Designing a minibinder for an RCK C-terminal domain-containing protein

The target is an RCK C-terminal domain-containing protein from the unclassified Parcubacteria group.

Target sequence: MKIGRMRRKVKMKTINYETYIPVNSMVSGKTVRRVENESGLKISQVHNGLITPETCILPAPNMVLRPGMAVKVCGINRREFEKFRKVIFTRVIDGKEVY

Starting binder: DEDEEEELEMVGELLVDNLAFLSKEKGNPPSKKEIKEFRKKIKEVIKRLKGKSRRDVLEALKEEYKNNPILQQLINFRLQSLQ

The two are predicted to dock like this:
């Protein structure tokens, strides 16, 4: 069978991921639009604090991301997950990016 | 399934990262040793429950860490997203 074509067509495993923004994350202080442009990922939800339906704030392009917020990306694969993790968990400490 | 195990490992990596940062923010930063033990425990649970559902793995981790309120929140967050 043509494994490469099957993986490319539709059967790519995807998941939805949500994570809290850590202190000093390099996304802190950036807008949703800027983070989406820099990462190539679509942020589908933002939560302010505990993740419940009541805390969901629909992301606006000019919304500023801050530590303690949670962000959700939908339908990502392993490559996109690694990018998402690197974007969120790379920190800026003393002007240097630390992962 | 190897793809399912990889997906669980990705969730586990996020749990480790989230626990480390949120615990530090609450004034109880874990040591490097505690983080390594936590990462090791997560990998052990995922492998022990290979072939079980993502829900089963998360429930096992929830029970394992019932005395950790931050981890309880993080795990419950993941359980809610399985809807």
């Amino acid at each position: 069978m043509k494994i490469g074509r099957m993986r490319r067509k539709v059967k790519m495993k995807t998941i939805n991921y949500e994570t809290y923004i850590p202190v000093n994350s390099m996304v802190s202080g950036k807008t949703v639009r800027r983070v989406e442009n820099e990462s190539g990922l679509k942020i589908s939800q933002v939560h302010n604090g505990l993740i419940t339906p009541e805390t969901c704030i629909l992301p606006a392009p000019n919304m500023v991301l801050r530590p303690g917020m949670a962000v959700k990306v939908c339908g990502i694969n392993r490559r996109e997950f690694e990018k998402f993790r690197k974007v969120i968990f790379t920190r800026v400490i003393d002007g240097k990016e630390v992962y | 399934d190897e793809d399912e195990e990889e997906e669980l490992e990705m969730v586990g990596e996020l749990l480790v990262d989230n626990l480390a940062f949120l615990s530090k923010e609450k004034g109880n930063p874990p040591s490097k040793k505690e983080i390594k033990e936590f990462r090791k425990k997560i990998k052990e649970v995922i492998k022990r429950l290979k072939g079980k559902s993502r829900r089963d793995v998360l429930e096992a981790l929830k029970e394992e860490y019932k005395n950790n309120p931050i981890l309880q929140q993080l795990i419950n967050f993941r359980l809610q997203s399985l809807q």

Every structure and binding outcome here is computed rather than measured.

Problem: The starting binder has no reliable pose, so its old contacts are unknown. Suppose it carries N18D+F77N, in helices 1 and 4. Is it predicted to become a poorer binder?

Solution: Yes, a poorer one, and the start remains the parent sequence. The mutant also lacks a dependable pose, so contacts offer no explanation.

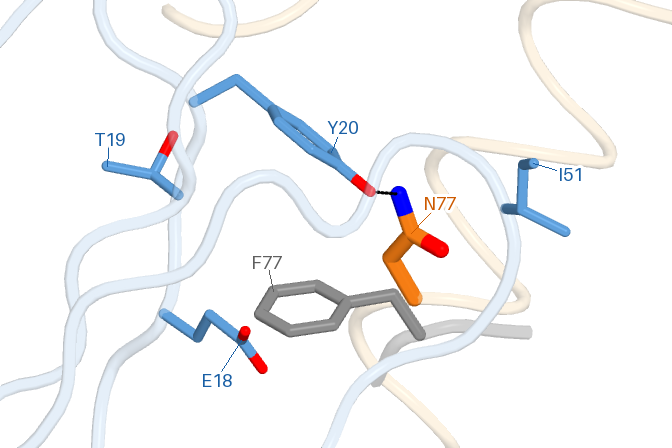
F77N near target E18, T19, Y20 and I51, with the old side chain gray, the new one orange and target residues blue. Throughout, dashed lines are the polar contacts of just the one model drawn; some don't hold up in repeat predictions, and the text doesn't count them.

Problem: Will F21V+R78H, again in helices 1 and 4 with no known contacts, let the binder engage more strongly in the model?

Solution: Yes, more strongly, and both mutations carry forward. A pose emerges, with V21 against target P22 and F89, and H78 grazing target N16 and E18. Compact valine may suit that nonpolar patch, though neither mutation is tested alone.

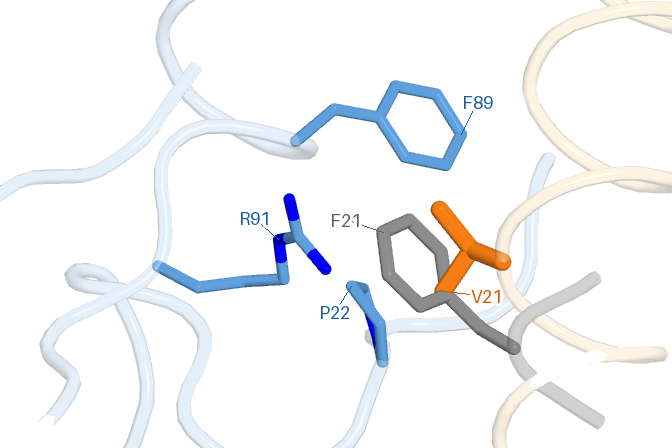
F21V near target P22, F89 and R91.

Problem: In helix 1, binder E4 has no lasting contact, N18 hydrogen-bonds to target T19, and L22 rests on target Y20. Does E4L+N18Q+L22F lose or gain predicted affinity?

Solution: It gains, becoming the parent sequence. L4 stays free, Q18 keeps the hydrogen bond and reaches target F89, and F22 spreads across target Y20, I21, P22 and F89. Binder S81 also hydrogen-bonds to target E18. Fuller nonpolar packing plausibly helps, but the credit cannot be divided.

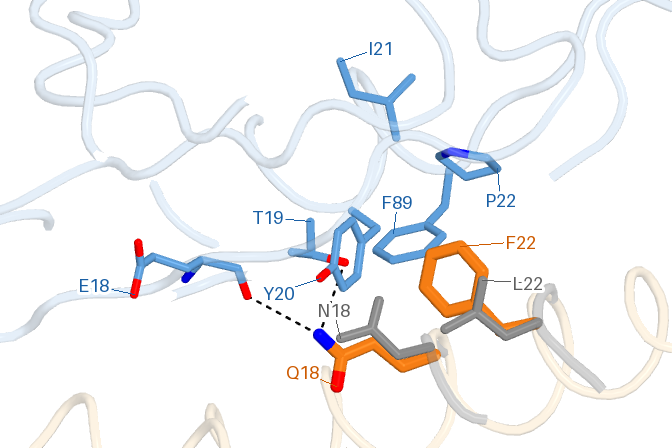
N18Q+L22F near target T19, Y20, I21, P22 and F89.

Problem: Binder E25, in helix 1, lies against target V23 and hydrogen-bonds to its backbone. Suppose E25F is present. Is a poorer binder expected?

Solution: Yes, a far poorer one, with no reliable pose, so E25 stays. Phenylalanine's ring cannot make that hydrogen bond, which may anchor this end of the helix.

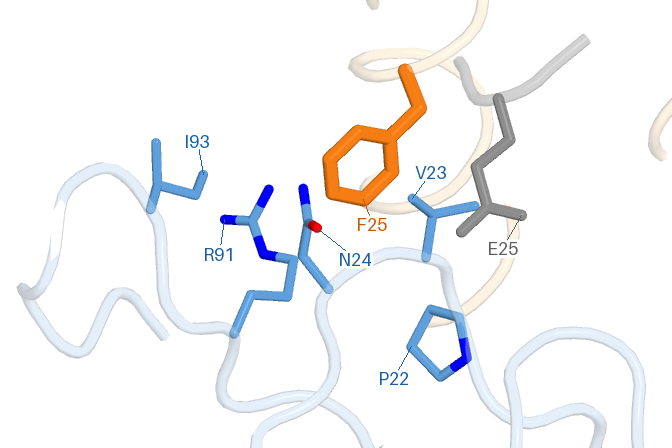
E25F near target P22, V23 and N24.

Problem: Binder F22 covers target Y20, I21, P22 and F89. Will F22M strengthen the modelled engagement?

Solution: No, it probably weakens it, and F22 stays. M22 touches only target Y20, now also met by binder L74. A flexible chain seems to cover this patch less well than a flat ring.

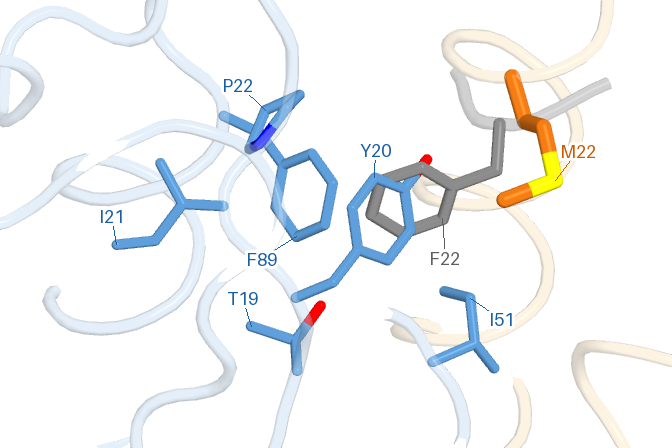
F22M near target Y20, I21, P22 and F89.

Problem: With binder F22 on that patch and E25 holding target V23, can you tell me whether F22Y+E25F loses or gains predicted affinity?

Solution: It loses heavily, has no trustworthy pose, and is dropped. E25F alone does likewise, so we learn little about tyrosine.

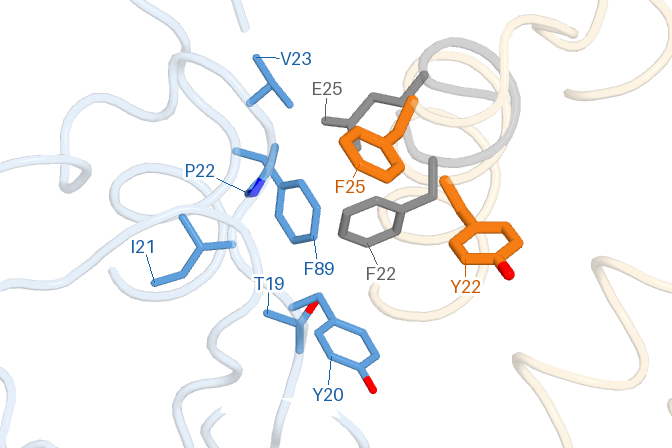
F22Y+E25F laid onto the parent sequence's pose, near target Y20, P22, V23 and F89.

Problem: Binder L14, in helix 1, nestles against target Y17, F81, F84 and F89, while S81, in helix 4, hydrogen-bonds to target E18. Suppose we make L14M+S81D. Is the modelled binder poorer?

Solution: Yes, poorer, and the parent sequence stands. The pose shifts: M14 meets target N16, Y17 and E18, D81 forms a salt bridge with target K72, and binder Q18 loses its hydrogen bond to target T19. New charge pairing apparently cannot repay leaving the phenylalanine cluster, though either mutation could cause the shift.

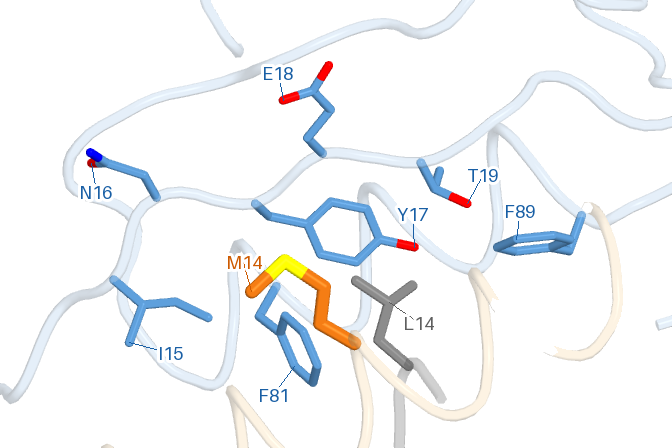
L14M near target Y17, E18, F81 and F89.

Problem: Binder F77, in helix 4, leans on target E18 and I51. Will F77L let the binder engage more strongly in the prediction?

Solution: Yes, more strongly, and this mutant becomes the parent sequence. L77 lies along target E18, T19 and Y20, and binder Q73 and L74 join it on Y20, although binder S81 loses its hydrogen bond to target E18. A smaller, still nonpolar side chain likely lets helix 4 settle against this strand.

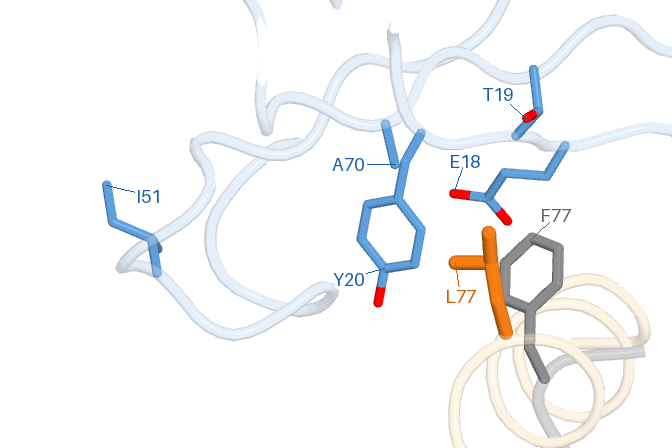
F77L near target E18, T19, Y20 and I51.

Problem: Binder L14 touches target Y17, F81 and F89, and F22 spans target Y20 through P22 plus F89. Does L14Q+F22Y lose or gain computed affinity?

Solution: It loses a great deal and is set aside. In a shifted pose, Q14 hydrogen-bonds to the backbone of target N16 and E18, while Y22 meets target Y20 and L50. Both leave target F89, and binder E13 loses its salt bridge to target R78. Added polarity probably suits these oily sites badly, though the two effects are entangled.

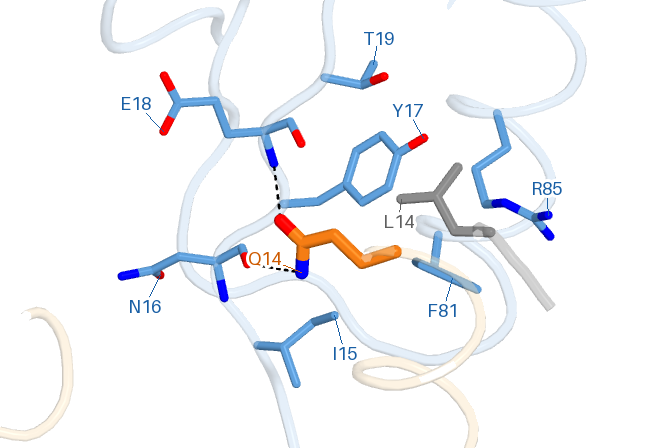
L14Q near target N16, Y17, E18 and F81.

Problem: Binder V21 and F22 share target P22 and F89. Suppose V21F+F22L restores their starting residues. Is a poorer binder predicted?

Solution: Yes, far poorer, without a dependable pose, so we keep V21 and F22. The patch appears to prefer the small side chain at 21 and the ring at 22.

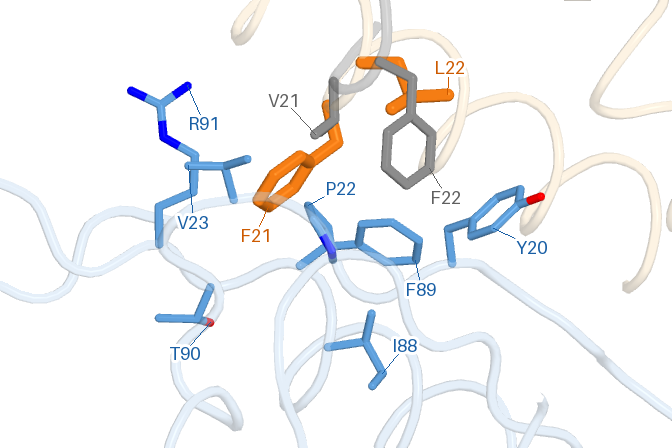
V21F+F22L near target Y20, P22, V23 and F89.

Problem: In helix 1, binder E6 brushes target R78, while E13 forms salt bridges with target R78 and R85 and touches target F81. Binder S81 contacts target N16, E18 and K72. Will E6Y+E13P+S81G strengthen predicted engagement?

Solution: No, it is far weaker and is discarded. Y6 reaches target K13 and R78, but P13 only skims target R85, and G81 scarcely meets target N16. The lost salt bridges may matter, as may the tendency of proline and glycine to destabilize helices.

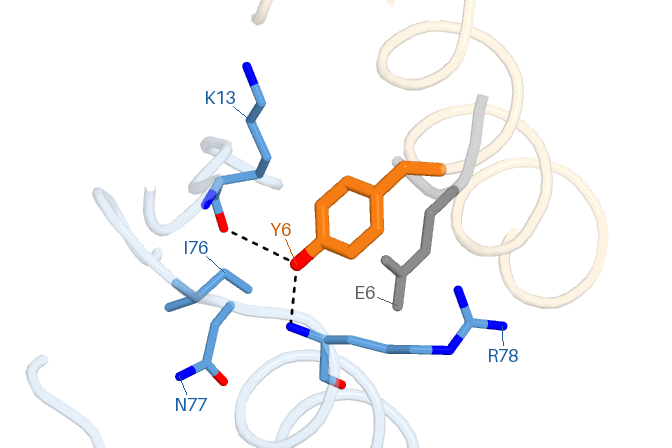
E6Y near target K13, N77 and R78.

Problem: Besides pairing with those arginines, binder E13 sits near the like-charged target E82. Please tell me whether E13Q loses or gains modelled affinity.

Solution: It loses, and E13 stays. Q13 rests on target F81 and R85 without salt bridges, although binder E6 now pairs with target R78. Since glutamine keeps the size but removes the charge, attraction to the arginines evidently outweighs the repulsion.

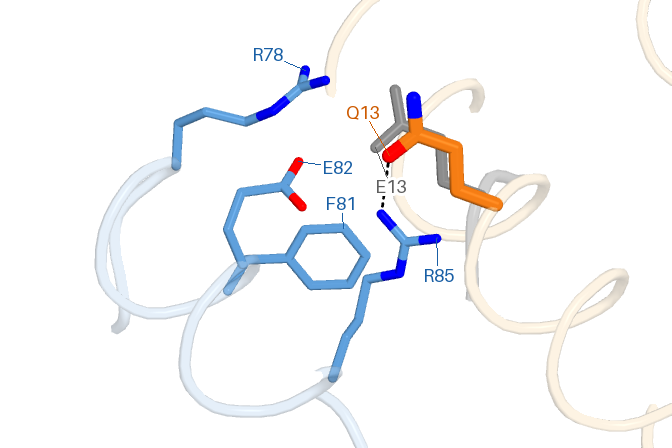
E13Q near target R78, F81, E82 and R85.

Problem: Binder F22 still covers target Y20, I21, P22 and F89. Suppose it becomes tryptophan, F22W. Is the binder expected to be poorer?

Solution: Yes, much poorer. No reliable pose remains, and we retain F22. The double ring is presumably too bulky, so being aromatic is not enough.

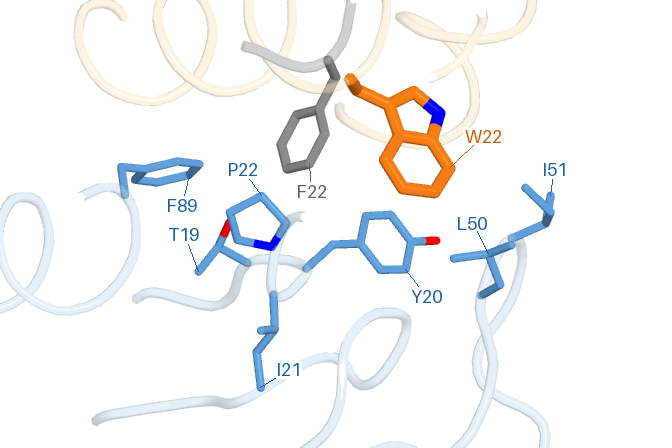
F22W near target Y20, I21, P22 and F89.

Problem: In helix 1, binder L4 has no lasting contact, while D17 forms a salt bridge with target R85 and touches target F89. Will L4E+D17L let the modelled binder engage more strongly?

Solution: Yes, more strongly, giving a new parent sequence. E4 stays free, L17 lies against target R85 and F89, and binder E6 pairs with target R78, while binder L14 leaves target F89. Leucine may suit the aromatic ring and arginine's hydrocarbon stem better than aspartate does, though L4E could contribute too.

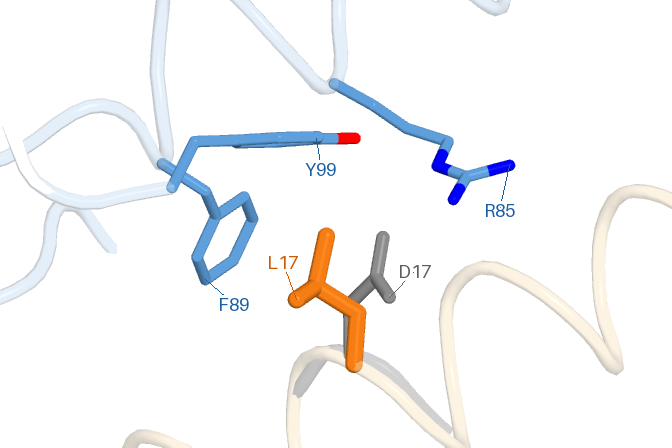
D17L near target R85, F89 and Y99.

Problem: Binder L8, in helix 1, and K33, in helix 2, make no steady target contact. Does L8K+K33E lose or gain predicted affinity?

Solution: Neither, and the parent sequence is retained. Both new side chains also stay clear of the target, which likely explains the indifference despite small contact changes elsewhere.

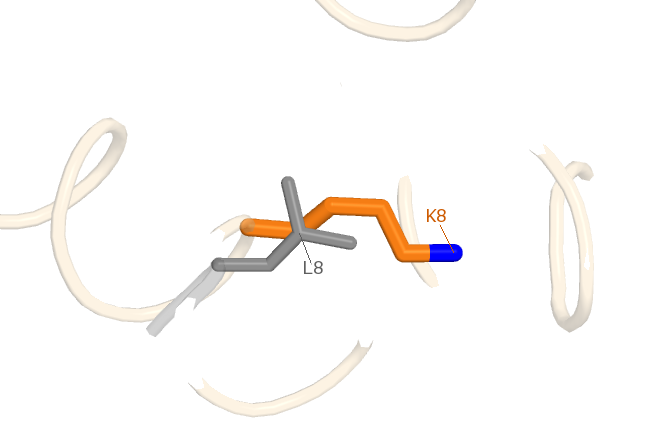
L8K, with no target residue close enough to draw.

Problem: Binder E13 pairs with target R78 and R85, L14 touches target F81 and R85, and L17 touches target R85 and F89. Suppose we introduce E13I+L14E+L17V. Is the predicted binder poorer?

Solution: Yes, far poorer, with no credible pose, and it is dropped. Removing a useful charge, placing one among aromatic rings and shortening a leucine could each contribute.

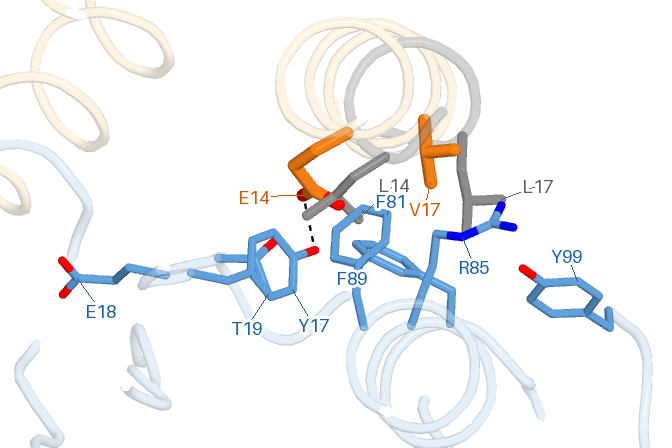
L14E+L17V near target Y17, F81, R85 and F89.

The best design is therefore the L4E+D17L mutant. It differs from the start by D17L+N18Q+F21V+L22F+F77L+R78H, has a confidently modelled interface, and is predicted to bind far better.

Final binder: DEDEEEELEMVGELLVLQLAVFSKEKGNPPSKKEIKEFRKKIKEVIKRLKGKSRRDVLEALKEEYKNNPILQQLINLHLQSLQ

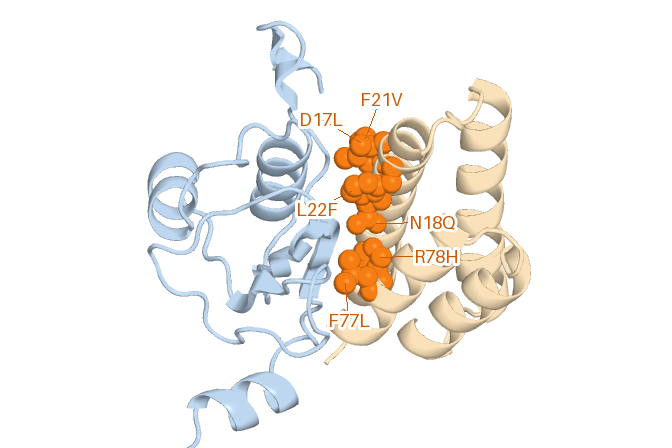
The final complex, with the target pale blue, the binder pale orange and side chains that differ from the start as orange spheres.

What does this target want? The predictions favor a nonpolar face on binder helix 1, with M10, L14, L17, a compact V21 and F22 running across target Y17, F81, F89, Y20 and P22. Polar residues secure this face: acidic E6 and E13 meet the target's R78 and R85 pair, Q18 hydrogen-bonds to target E18 and T19, and E25 holds the backbone of target V23. On helix 4, they favor leucine over phenylalanine at 77, beside binder Q73 and L74 on target Y20.

They disfavor neutralizing binder E13, putting phenylalanine at 25, and replacing F22 with tryptophan or, probably, methionine. Polar residues at binder 14, tyrosine at 22 and helix breakers at 13 and 81 also look unfavorable, although these are tested only in combination.